The starting design is an antibody Fv that sits across a largely helical face of a ribosomal L7Ae/L30e/S12e/Gadd45 family protein from Nitrososphaerota.

Target: MSKLLAKTLKDAVREKRLVTGARQVMNTAGDSSLVVLSDPNNVALSHKTSESAEKAKVPVMRYGGTSVALGKLCGLQFRVSALAIMGVDDSMVQSIIKENE

Starting heavy chain (HC) and light chain (LC): VH: QVQLQESGPGLVAPSQSLSITCTVSGFSLTDYAVNWVRQPPGKGLEWLGMILVDGTTNYNSALKSRLSISKDNSKSQVFLKMNSLHTDDTARYYCARGAMLKFRYWGQGTTLTVSS VL: DIVLTQSPASLSASVGETVTITCRASGNIDKLLAWYQQKQGKSPQLLVYYANILADGVPSRFSGSGSGTQYSLKINSLQPEDFGSYYCQHGDLTSTTFGGGTKLEIK

Backbone model:
């Protein structure tokens, strides 16, 4: 379904440009290219992260699958409820968002 | 307008403690990490440590025993404390906004001289 | 701990020349490398991050490249404002280190 997102996430993991975990994403959201959320269960950290990203004009995208599915999309052995992708240009970010709509 | 400005004592005696304040404006310390970097006269840049959005601190391993970084989000201030000063701690001290590799905004720096 | 070795330590060049500065890491850093310019008496300014991404407002005559342990900053067609010192940086969420610097002087 989301071929651009999957490739971007796997490249980001390989190049150590992917930040995972709600607290680490909160620590880096303002400096990131794109924030992806799959699980709203940690509401306080998710709200703070989204606020920081919005102030910095960093897009926040809701992944429609589960945190297990997002983890698999990254090629990781664990679930991912929140991630930040670093170092992706604006045109690619917009293409990913459009693909995921 | 994003700005960072360092302020400190200028001159301190050896064995004393240093306290430098980074005052920020145009952004919130609840949104961005801040780093401390120093530069001895005529020499290169040396990272000292950082404080993350959530308050977690990380330090240069060679200096860790002497360093403390803290912040006050409501005052928009980040603090650097260094104990047991030596003359080779003489440097210009910078604060810089950013996480990982993206240190986009820097203060102008404040000079510390450690001398008797 | 990662150590960054920059070369050359200093470099003289004329306006209009193309120069390349290198940064070698003691171990694989997976493109977690940035470049900074520092003009005399001024604060450092970000040029490149993640090895090859230009920071906003940086002229296209600057480019970064590399992977693994070997990284380069290339400056095409040097301008008078490009003279100064250049630093590479490696870092993640836990630590940061800088290279020793390269001083670029007008010939």
């Amino acid at each position: 379904m989301s071929k651009l997102l999957a490739k971007t996430l796997k490249d980001a993991v390989r190049e150590k440009r992917l930040v995972t975990g709600a607290r680490q994403v909160m620590n880096t959201a303002g400096d990131s290219s794109l924030v992806v959320l799959s699980d709203p269960n940690n509401v306080a950290l998710s709200h703070k992260t989204s606020e920081s990203a919005e102030k910095a004009k960093v897009p926040v995208m809701r992944y429609g699958g589960t945190s297990v599915a997002l983890g698999k999309l990254c090629g990781l052995q664990f679930r991912v409820s929140a991630l930040a992708i670093m170092g992706v240009d604006d045109s690619m970010v917009q293409s990913i968002i459009k693909e995921n709509e | 307008q994003v700005q960072l400005q360092e302020s400190g004592p200028g001159l301190v005696a050896p064995s004393q403690s240093l306290s430098i304040t980074c005052t920020v404006s145009g952004f919130s310390l609840t949104d961005y990490a801040v780093n401390w970097v120093r530069q001895p006269p005529g020499k290169g840049l040396e990272w000292l440590g950082m404080i993350l959005v959530d308050g977690t601190t990380n330090y240069n391993s060679a200096l860790k025993s002497r360093l403390s970084i803290s912040k006050d989000n409501s005052k928009s201030q980040v603090f650097l404390k260094m104990n047991s000063l030596h003359t080779d701690d003489t440097a210009r001290y910078y604060c810089a906004r950013g996480a990982m590799l993206k240190f986009r905004y820097w203060g102008q720096g404040t000079t510390l001289t450690v001398s008797s | 701990d990662i150590v960054l070795t920059q070369s050359p330590a200093s470099l003289s060049a004329s306006v209009g020349e193309t120069v390349t500065i290198t940064c070698r890491a003691s171990g694989n850093i997976d493109k977690l490398l940035a470049w900074y310019q520092q003009k005399q008496g001024k604060s450092p300014q970000l040029l490149v991050y993640y090895a090859n991404i230009l920071a906003d407002g940086v002229p296209s005559r600057f480019s970064g490249s590399g992977s693994g342990t070997q990284y380069s900053l290339k400056i095409n067609s040097l301008q008078p404002e490009d003279f100064g010192s250049y630093y590479c940086q490696h870092g993640d969420l836990t630590s940061t280190t800088f290279g020793g610097g390269t001083k670029l002087e007008i010939k």

Structures and binding effects alike are computed, and none has been tested experimentally. Numbering runs sequentially along each chain, and residues without an HC or LC label are the target's.

HC CDR1 reaches the helix carrying Lys48, Ser52 and Lys55, while CDR2 gathers around Asn27 and CDR3 meets Asp31 and Met86. The LC covers Glu15 to Arg17 and the loop at Gly87. Each mutant is compared with the template, the best design so far.

The first mutant combines HC p.Tyr32Phe and HC p.Gly98Asp, and is predicted to bind far more loosely than the template. HC Tyr32 normally rests against target Gly30 and Asp31, which HC Gly98 just grazes. The mutant has no reliable pose. Crowding a new carboxylate beside target Asp31 could be responsible, but so could losing the tyrosine hydroxyl.

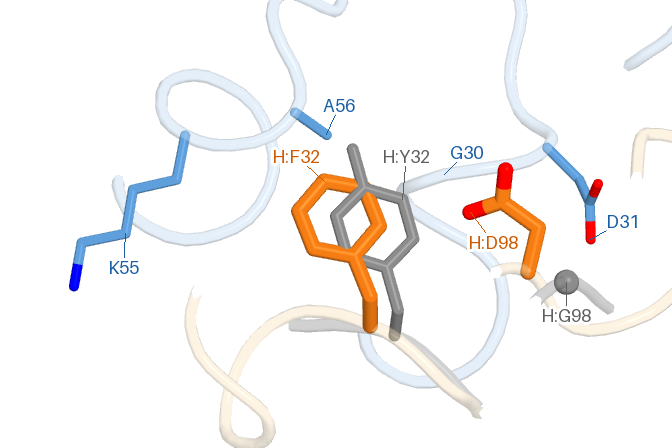
HC p.Tyr32Phe and p.Gly98Asp near target Gly30, Asp31, Lys55 and Ala56, with old side chains gray, new ones orange and target residues blue. Throughout, dashed lines are the polar contacts of just the one model drawn; the text counts only contacts that most of the models share.

The thing to know about HC p.Leu52Trp is that it strengthens the predicted interaction. The CDR2 leucine lies against Asn27, whereas tryptophan covers both Asn27 and Thr28. HC Ala99 also settles against target Asp31, although LC Leu93 loses its packing. The broad indole probably covers this stretch of helix better, and the mutant becomes the template.

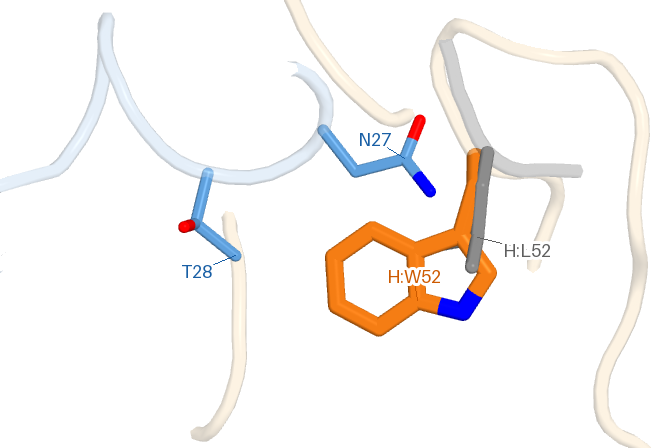
HC p.Leu52Trp beside target Asn27 and Thr28.

Following HC p.Ala99Val with LC p.Asp30Gly, computed affinity increases. Valine keeps the CDR3 contact with target Asp31 and extends to Thr28. Glycine gives up a salt bridge to Lys16 but also removes an acid from beside Glu15. Next door, LC Lys31 trades its Glu15 salt bridge for a backbone hydrogen bond and packing against Glu15 and Arg17. Either substitution could explain the gain, and both are carried forward.

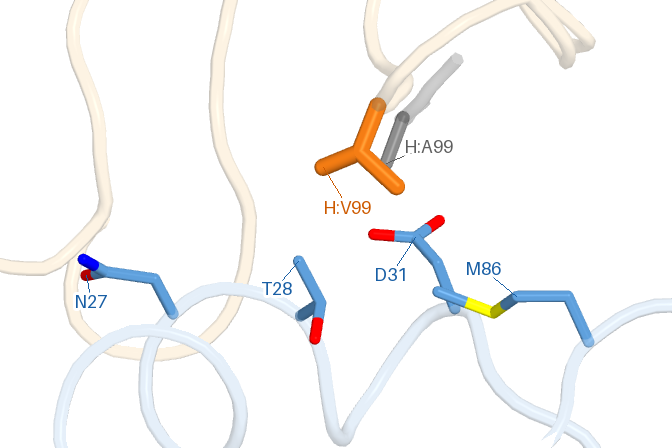
HC p.Ala99Val among target Asn27, Thr28, Asp31 and Met86.

With HC p.Asp31Ile, the modeled binder is about as tight as the template, which stays. The CDR1 aspartate forms salt bridges with Lys48 and Lys55 and a hydrogen bond with Ser52. Isoleucine merely leans on Lys55, and several other HC contacts lapse. Perhaps exposed salt bridges are worth little here, since water competes for the charges.

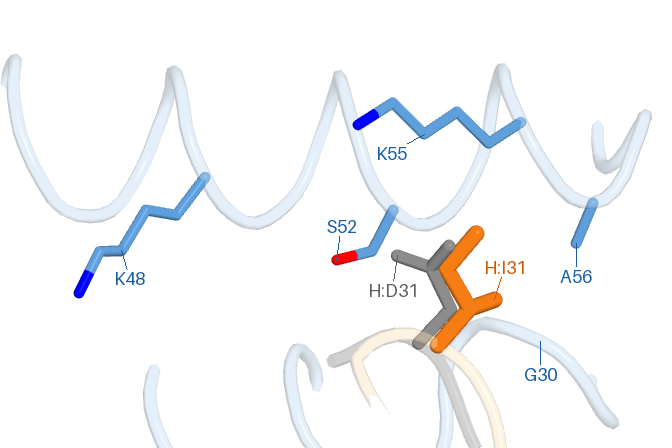
HC p.Asp31Ile near target Gly30, Lys48, Ser52, Lys55 and Ala56.

Together, HC p.Val53Thr, HC p.Gly98Tyr, LC p.Ile29Leu and LC p.Leu93Phe greatly weaken the predicted interaction. In the template, HC Val53 touches Asn27, LC Leu93 sits against Val19 and Gln24, and the other two positions only skim the target. With no dependable pose the cause is unclear, though HC Gly98 has again acquired a side chain.

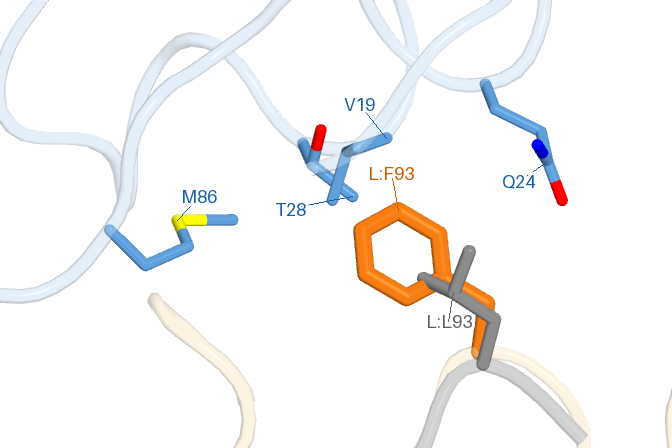
LC p.Leu93Phe, laid onto the template's pose, with target Val19, Gln24, Thr28 and Met86.

Expected affinity after HC p.Tyr32Phe, HC p.Val53Ile, HC p.Gly98Ser and LC p.Asn28Leu falls sharply. These substitutions alter the residues facing target Gly30, Asp31 and Asn27, plus a marginal contact with Lys16, and no convincing complex emerges. Even serine may be too much at HC position 98, but the accompanying changes prevent a firm conclusion.

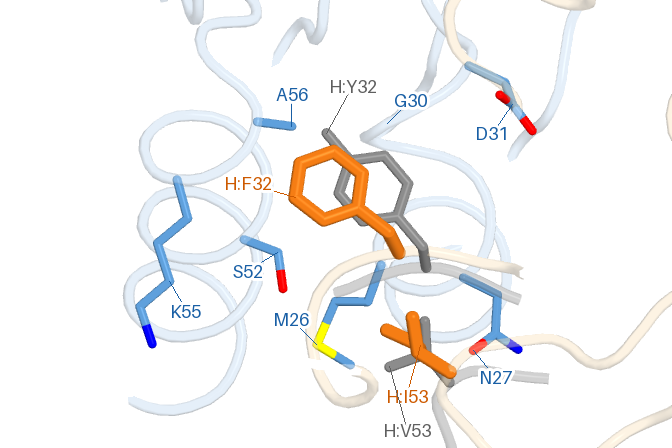
HC p.Tyr32Phe and p.Val53Ile near target Met26, Asn27, Gly30, Asp31, Ser52, Lys55 and Ala56.

Next come HC p.Asp31Ile and LC p.Ile53Lys, giving a binder predicted to be about as tight as the template. The new isoleucine exchanges the aspartate's polar contacts for packing on Lys55 and Ala56. The lysine, in LC CDR2, keeps the contact with Gly87 and adds a salt bridge to Asp89. That bridge brings no net gain, and neither substitution is kept.

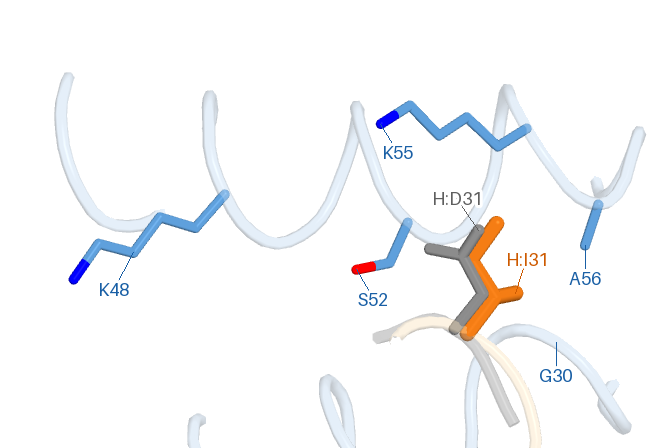
HC p.Asp31Ile beside target Gly30, Lys48, Ser52, Lys55 and Ala56.

Combining HC p.Asp31Asn, HC p.Asp54Phe, LC p.Asn28Gln and LC p.Tyr50Arg greatly weakens modeled binding. The pose shifts, and the two HC substitutions remove the salt bridges to Lys48, Lys55 and Arg23. LC Gln28 makes no lasting contact. LC Arg50 pairs with Glu15 but loses the tyrosine's contact with Met86 and brings positive charge close to Arg17. Several of these costs may add up.

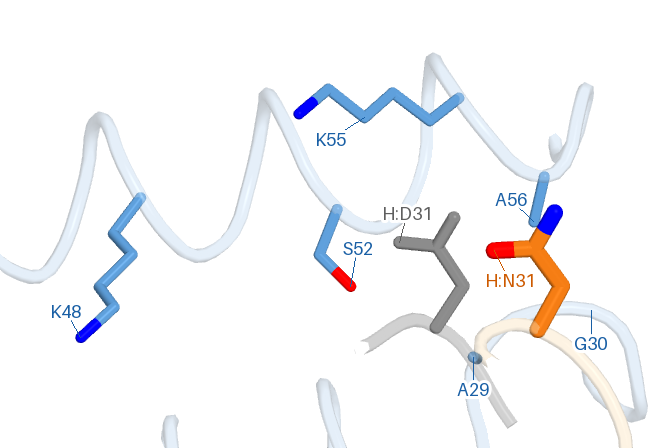
HC p.Asp31Asn with target Ala29, Gly30, Lys48, Ser52, Lys55 and Ala56.

Predicted affinity following HC p.Tyr32Asp and LC p.Tyr50Leu drops steeply. The aspartate abandons the ring's contacts with target Gly30 and Asp31, and neighboring CDR1 hydrogen bonds to Lys48 and Ser52 disappear. Leucine retains Met86 but no longer reaches Arg17 or Gly87. Both substitutions shrink the covered surface, and an acid seems a poor partner for target Asp31.

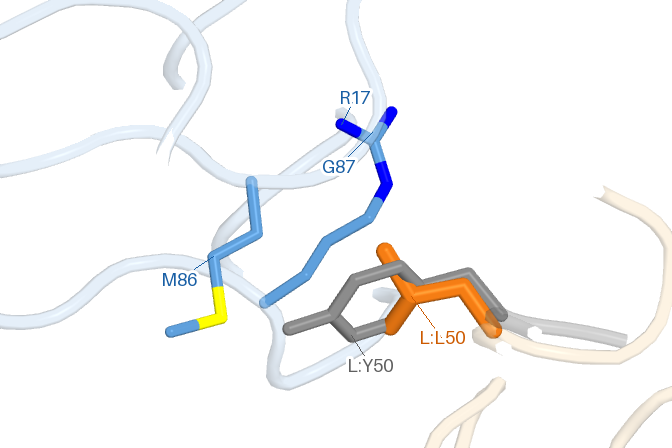
LC p.Tyr50Leu beside target Arg17, Met86 and Gly87.

The mutant with HC p.Asp31Glu and HC p.Gly98Phe is expected to be a far looser binder. Glutamate preserves the charge facing Lys48 and Lys55, yet no trustworthy pose is found. Since HC position 31 accepts even isoleucine, suspicion falls on the bulky ring replacing the CDR3 glycine.

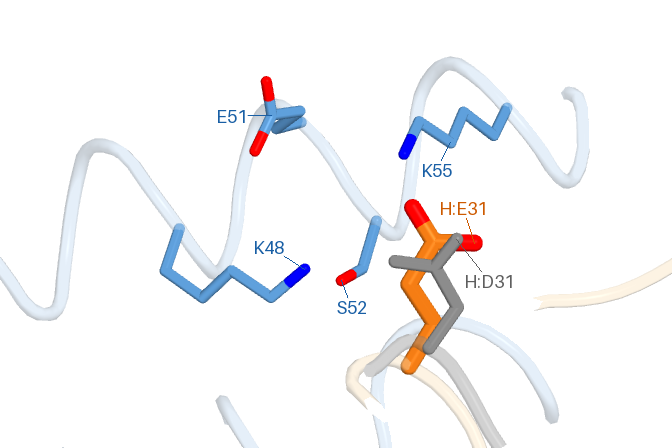
HC p.Asp31Glu, laid onto the template's pose, with target Lys48, Glu51, Ser52 and Lys55.

Introducing HC p.Trp52His, HC p.Val99Tyr, HC p.Met100Trp and LC p.Gly30Tyr severely weakens the predicted interaction. The HC originals cover target Asn27, Thr28, Asp31 and Met86, while the LC glycine skims Glu15 and Lys16. Three positions grow considerably, so crowding is plausible, but without a settled pose no culprit can be identified.

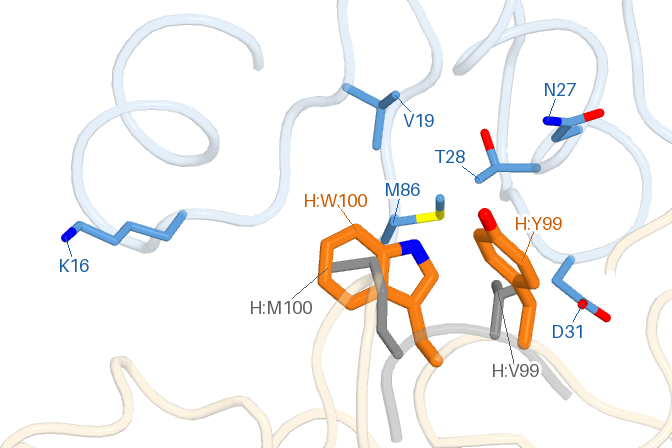
HC p.Val99Tyr and p.Met100Trp among target Lys16, Val19, Asn27, Thr28, Asp31 and Met86.

With LC p.Ile53Lys alone, computed affinity is maintained, and the template stays. Like isoleucine, the lysine lies against Gly87, and it again reaches Asp89. The salt bridge may only repay the cost of restraining a flexible side chain and stripping away its water.

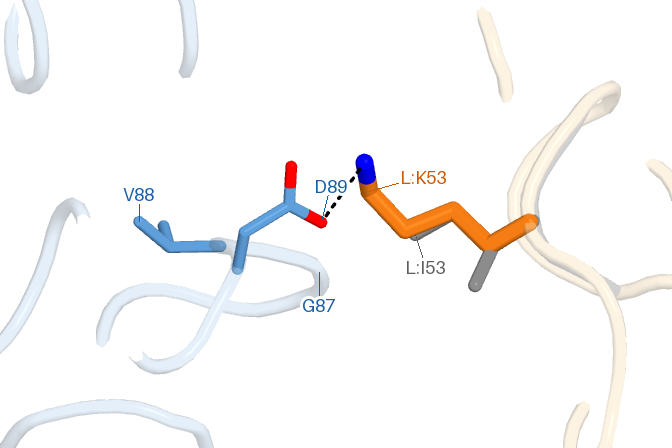
LC p.Ile53Lys beside target Gly87, Val88 and Asp89.

A mutant carrying HC p.Trp52Ser, LC p.Lys31Arg, LC p.Tyr50Leu and LC p.Leu93Val is predicted to bind about as tightly as the template and is not adopted. Serine loses Thr28, and leucine loses Arg17 and Gly87, while valine keeps Val19 and Gln24. Arginine adds a salt bridge to Glu15, albeit close to Arg17, and new HC packing appears on Met26 and Val19. Gains may be offsetting losses. LC Leu50 is tolerable here, which points toward HC p.Tyr32Asp in the earlier paired decline.

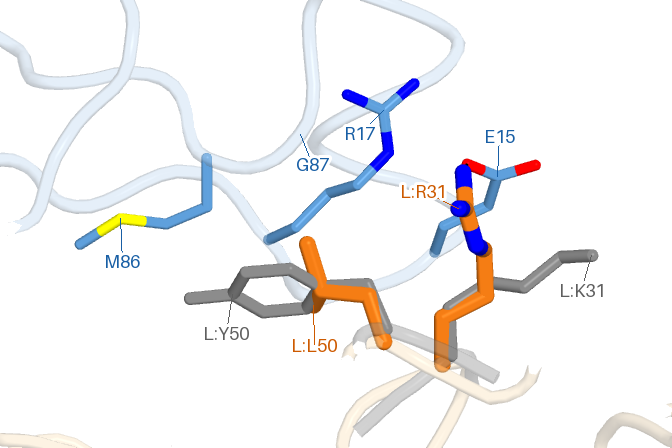
LC p.Lys31Arg and p.Tyr50Leu near target Glu15, Arg17, Met86 and Gly87.

The substitution LC p.Asn28Ile leaves the modeled interaction essentially alone and is not kept. Both asparagine and isoleucine only brush Lys16, so this edge of CDR1 probably offers little surface for a hydrophobic side chain to bury.

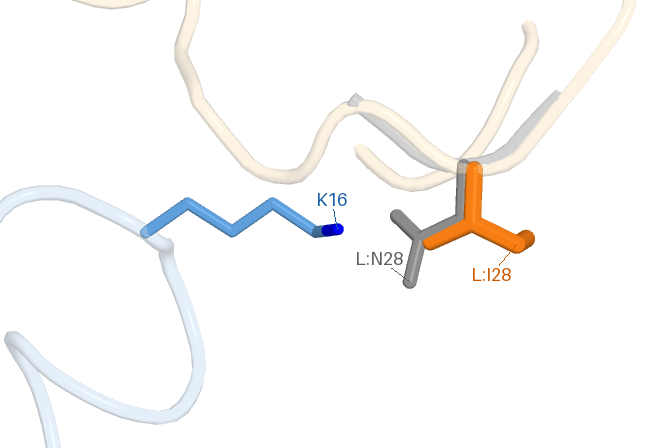
LC p.Asn28Ile beside target Lys16.

After HC p.Met100Phe and LC p.Gly30Arg, predicted affinity decreases steeply. Phenylalanine keeps Met86 and adds Val19, while arginine bridges to Glu15 but sits near the like-charged Arg17. The pose shifts, and HC CDR1 loses its bonds to Lys48 and Ser52. The larger side chains seem to win local contacts at the expense of overall fit.

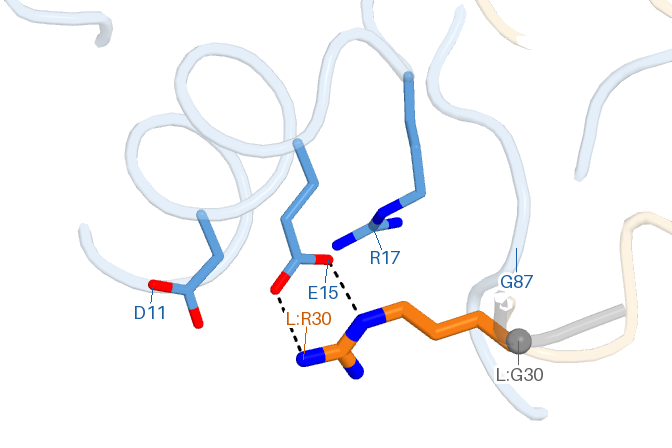
LC p.Gly30Arg, with the template laid onto the new pose, near target Asp11, Glu15, Arg17 and Gly87.

For HC p.Asp31Trp with HC p.Val99Ala, the computed result is a binder about as tight as the template, which is retained. Tryptophan swaps the aspartate's polar contacts for packing on Lys55. Alanine still touches target Thr28 and Asp31, and adds a backbone hydrogen bond to the latter. HC position 31 again looks permissive, and valine appears dispensable at HC position 99 in this setting.

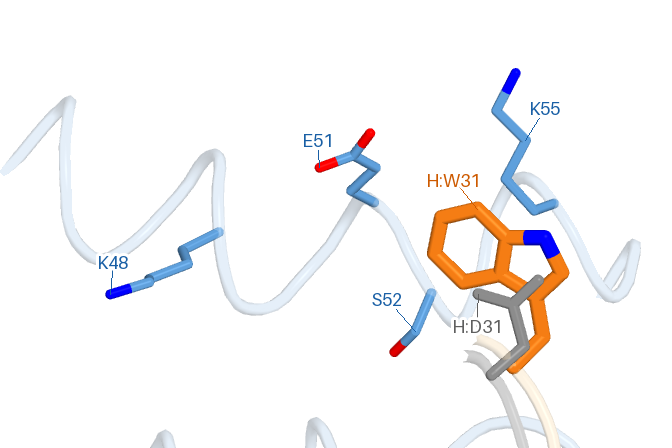
HC p.Asp31Trp near target Lys48, Glu51, Ser52 and Lys55.

Together, HC p.Val53Pro, HC p.Leu101Val, HC p.Arg104Pro and LC p.Ile53Lys strengthen the predicted interaction, and all are carried forward. HC Pro53 keeps the contact with Asn27, and the lysine bridges to Asp89, although HC Val99 slips off Thr28. Neither CDR3 position steadily touches the target, before or after. Because the lysine is neutral alone, the HC substitutions probably matter, perhaps through prolines stiffening the loops. The contacts themselves do not explain the gain.

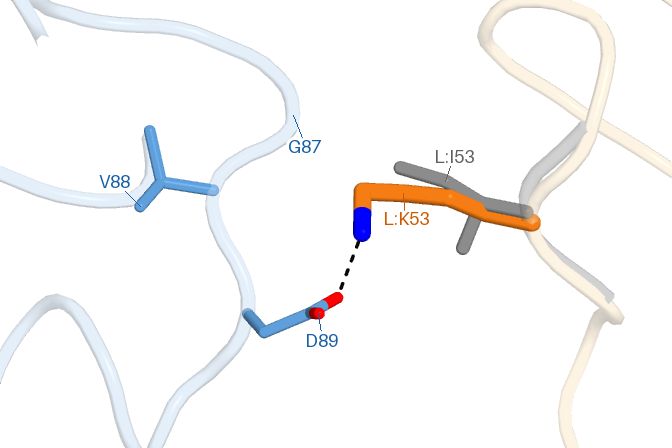
LC p.Ile53Lys with target Gly87, Val88 and Asp89.

This mutant is the best design overall, with a confidently modeled interface and far better predicted binding than the start. It carries HC p.Leu52Trp, p.Val53Pro, p.Ala99Val, p.Leu101Val and p.Arg104Pro, plus LC p.Asp30Gly and p.Ile53Lys.

Its sequence: VH: QVQLQESGPGLVAPSQSLSITCTVSGFSLTDYAVNWVRQPPGKGLEWLGMIWPDGTTNYNSALKSRLSISKDNSKSQVFLKMNSLHTDDTARYYCARGVMVKFPYWGQGTTLTVSS VL: DIVLTQSPASLSASVGETVTITCRASGNIGKLLAWYQQKQGKSPQLLVYYANKLADGVPSRFSGSGSGTQYSLKINSLQPEDFGSYYCQHGDLTSTTFGGGTKLEIK

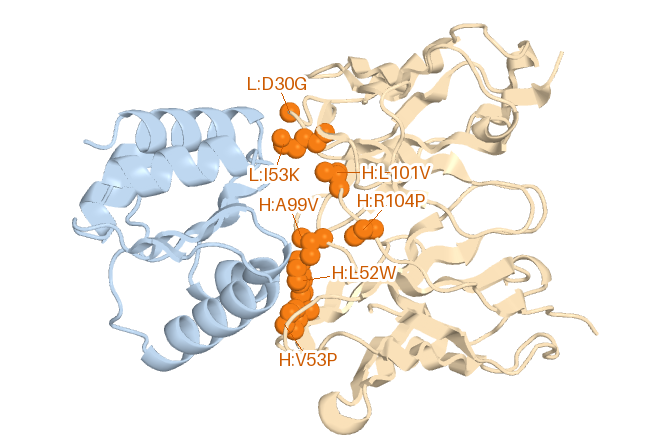
The whole final complex, with the target pale blue, the binder pale orange and side chains that differ from the start as orange spheres.

The predictions favor close coverage of the target from Asn27 to Asp31. Tryptophan at HC position 52 gives the only gain traced to a single substitution, though serine is tolerated alongside other changes. Around it, the best design has HC Tyr32 against target Gly30 and Asp31, compact residues at HC positions 53 and 99, and HC Asp54 bonding to Arg23 and Asn27. HC Met100 and LC Tyr50 cover Met86, a modest aliphatic residue at LC position 93 meets Val19 and Gln24, and LC Lys31 holds the backbone of Glu15.

Extra salt bridges count for less than one might expect. HC position 31 accepts acidic or hydrophobic side chains, and the bridge to Asp89 brings no clear predicted gain alone. The models argue against replacing HC Gly98 or HC Tyr32, and against bulky residues at HC position 100 or LC position 30, although each of those warnings comes from mutants with several substitutions.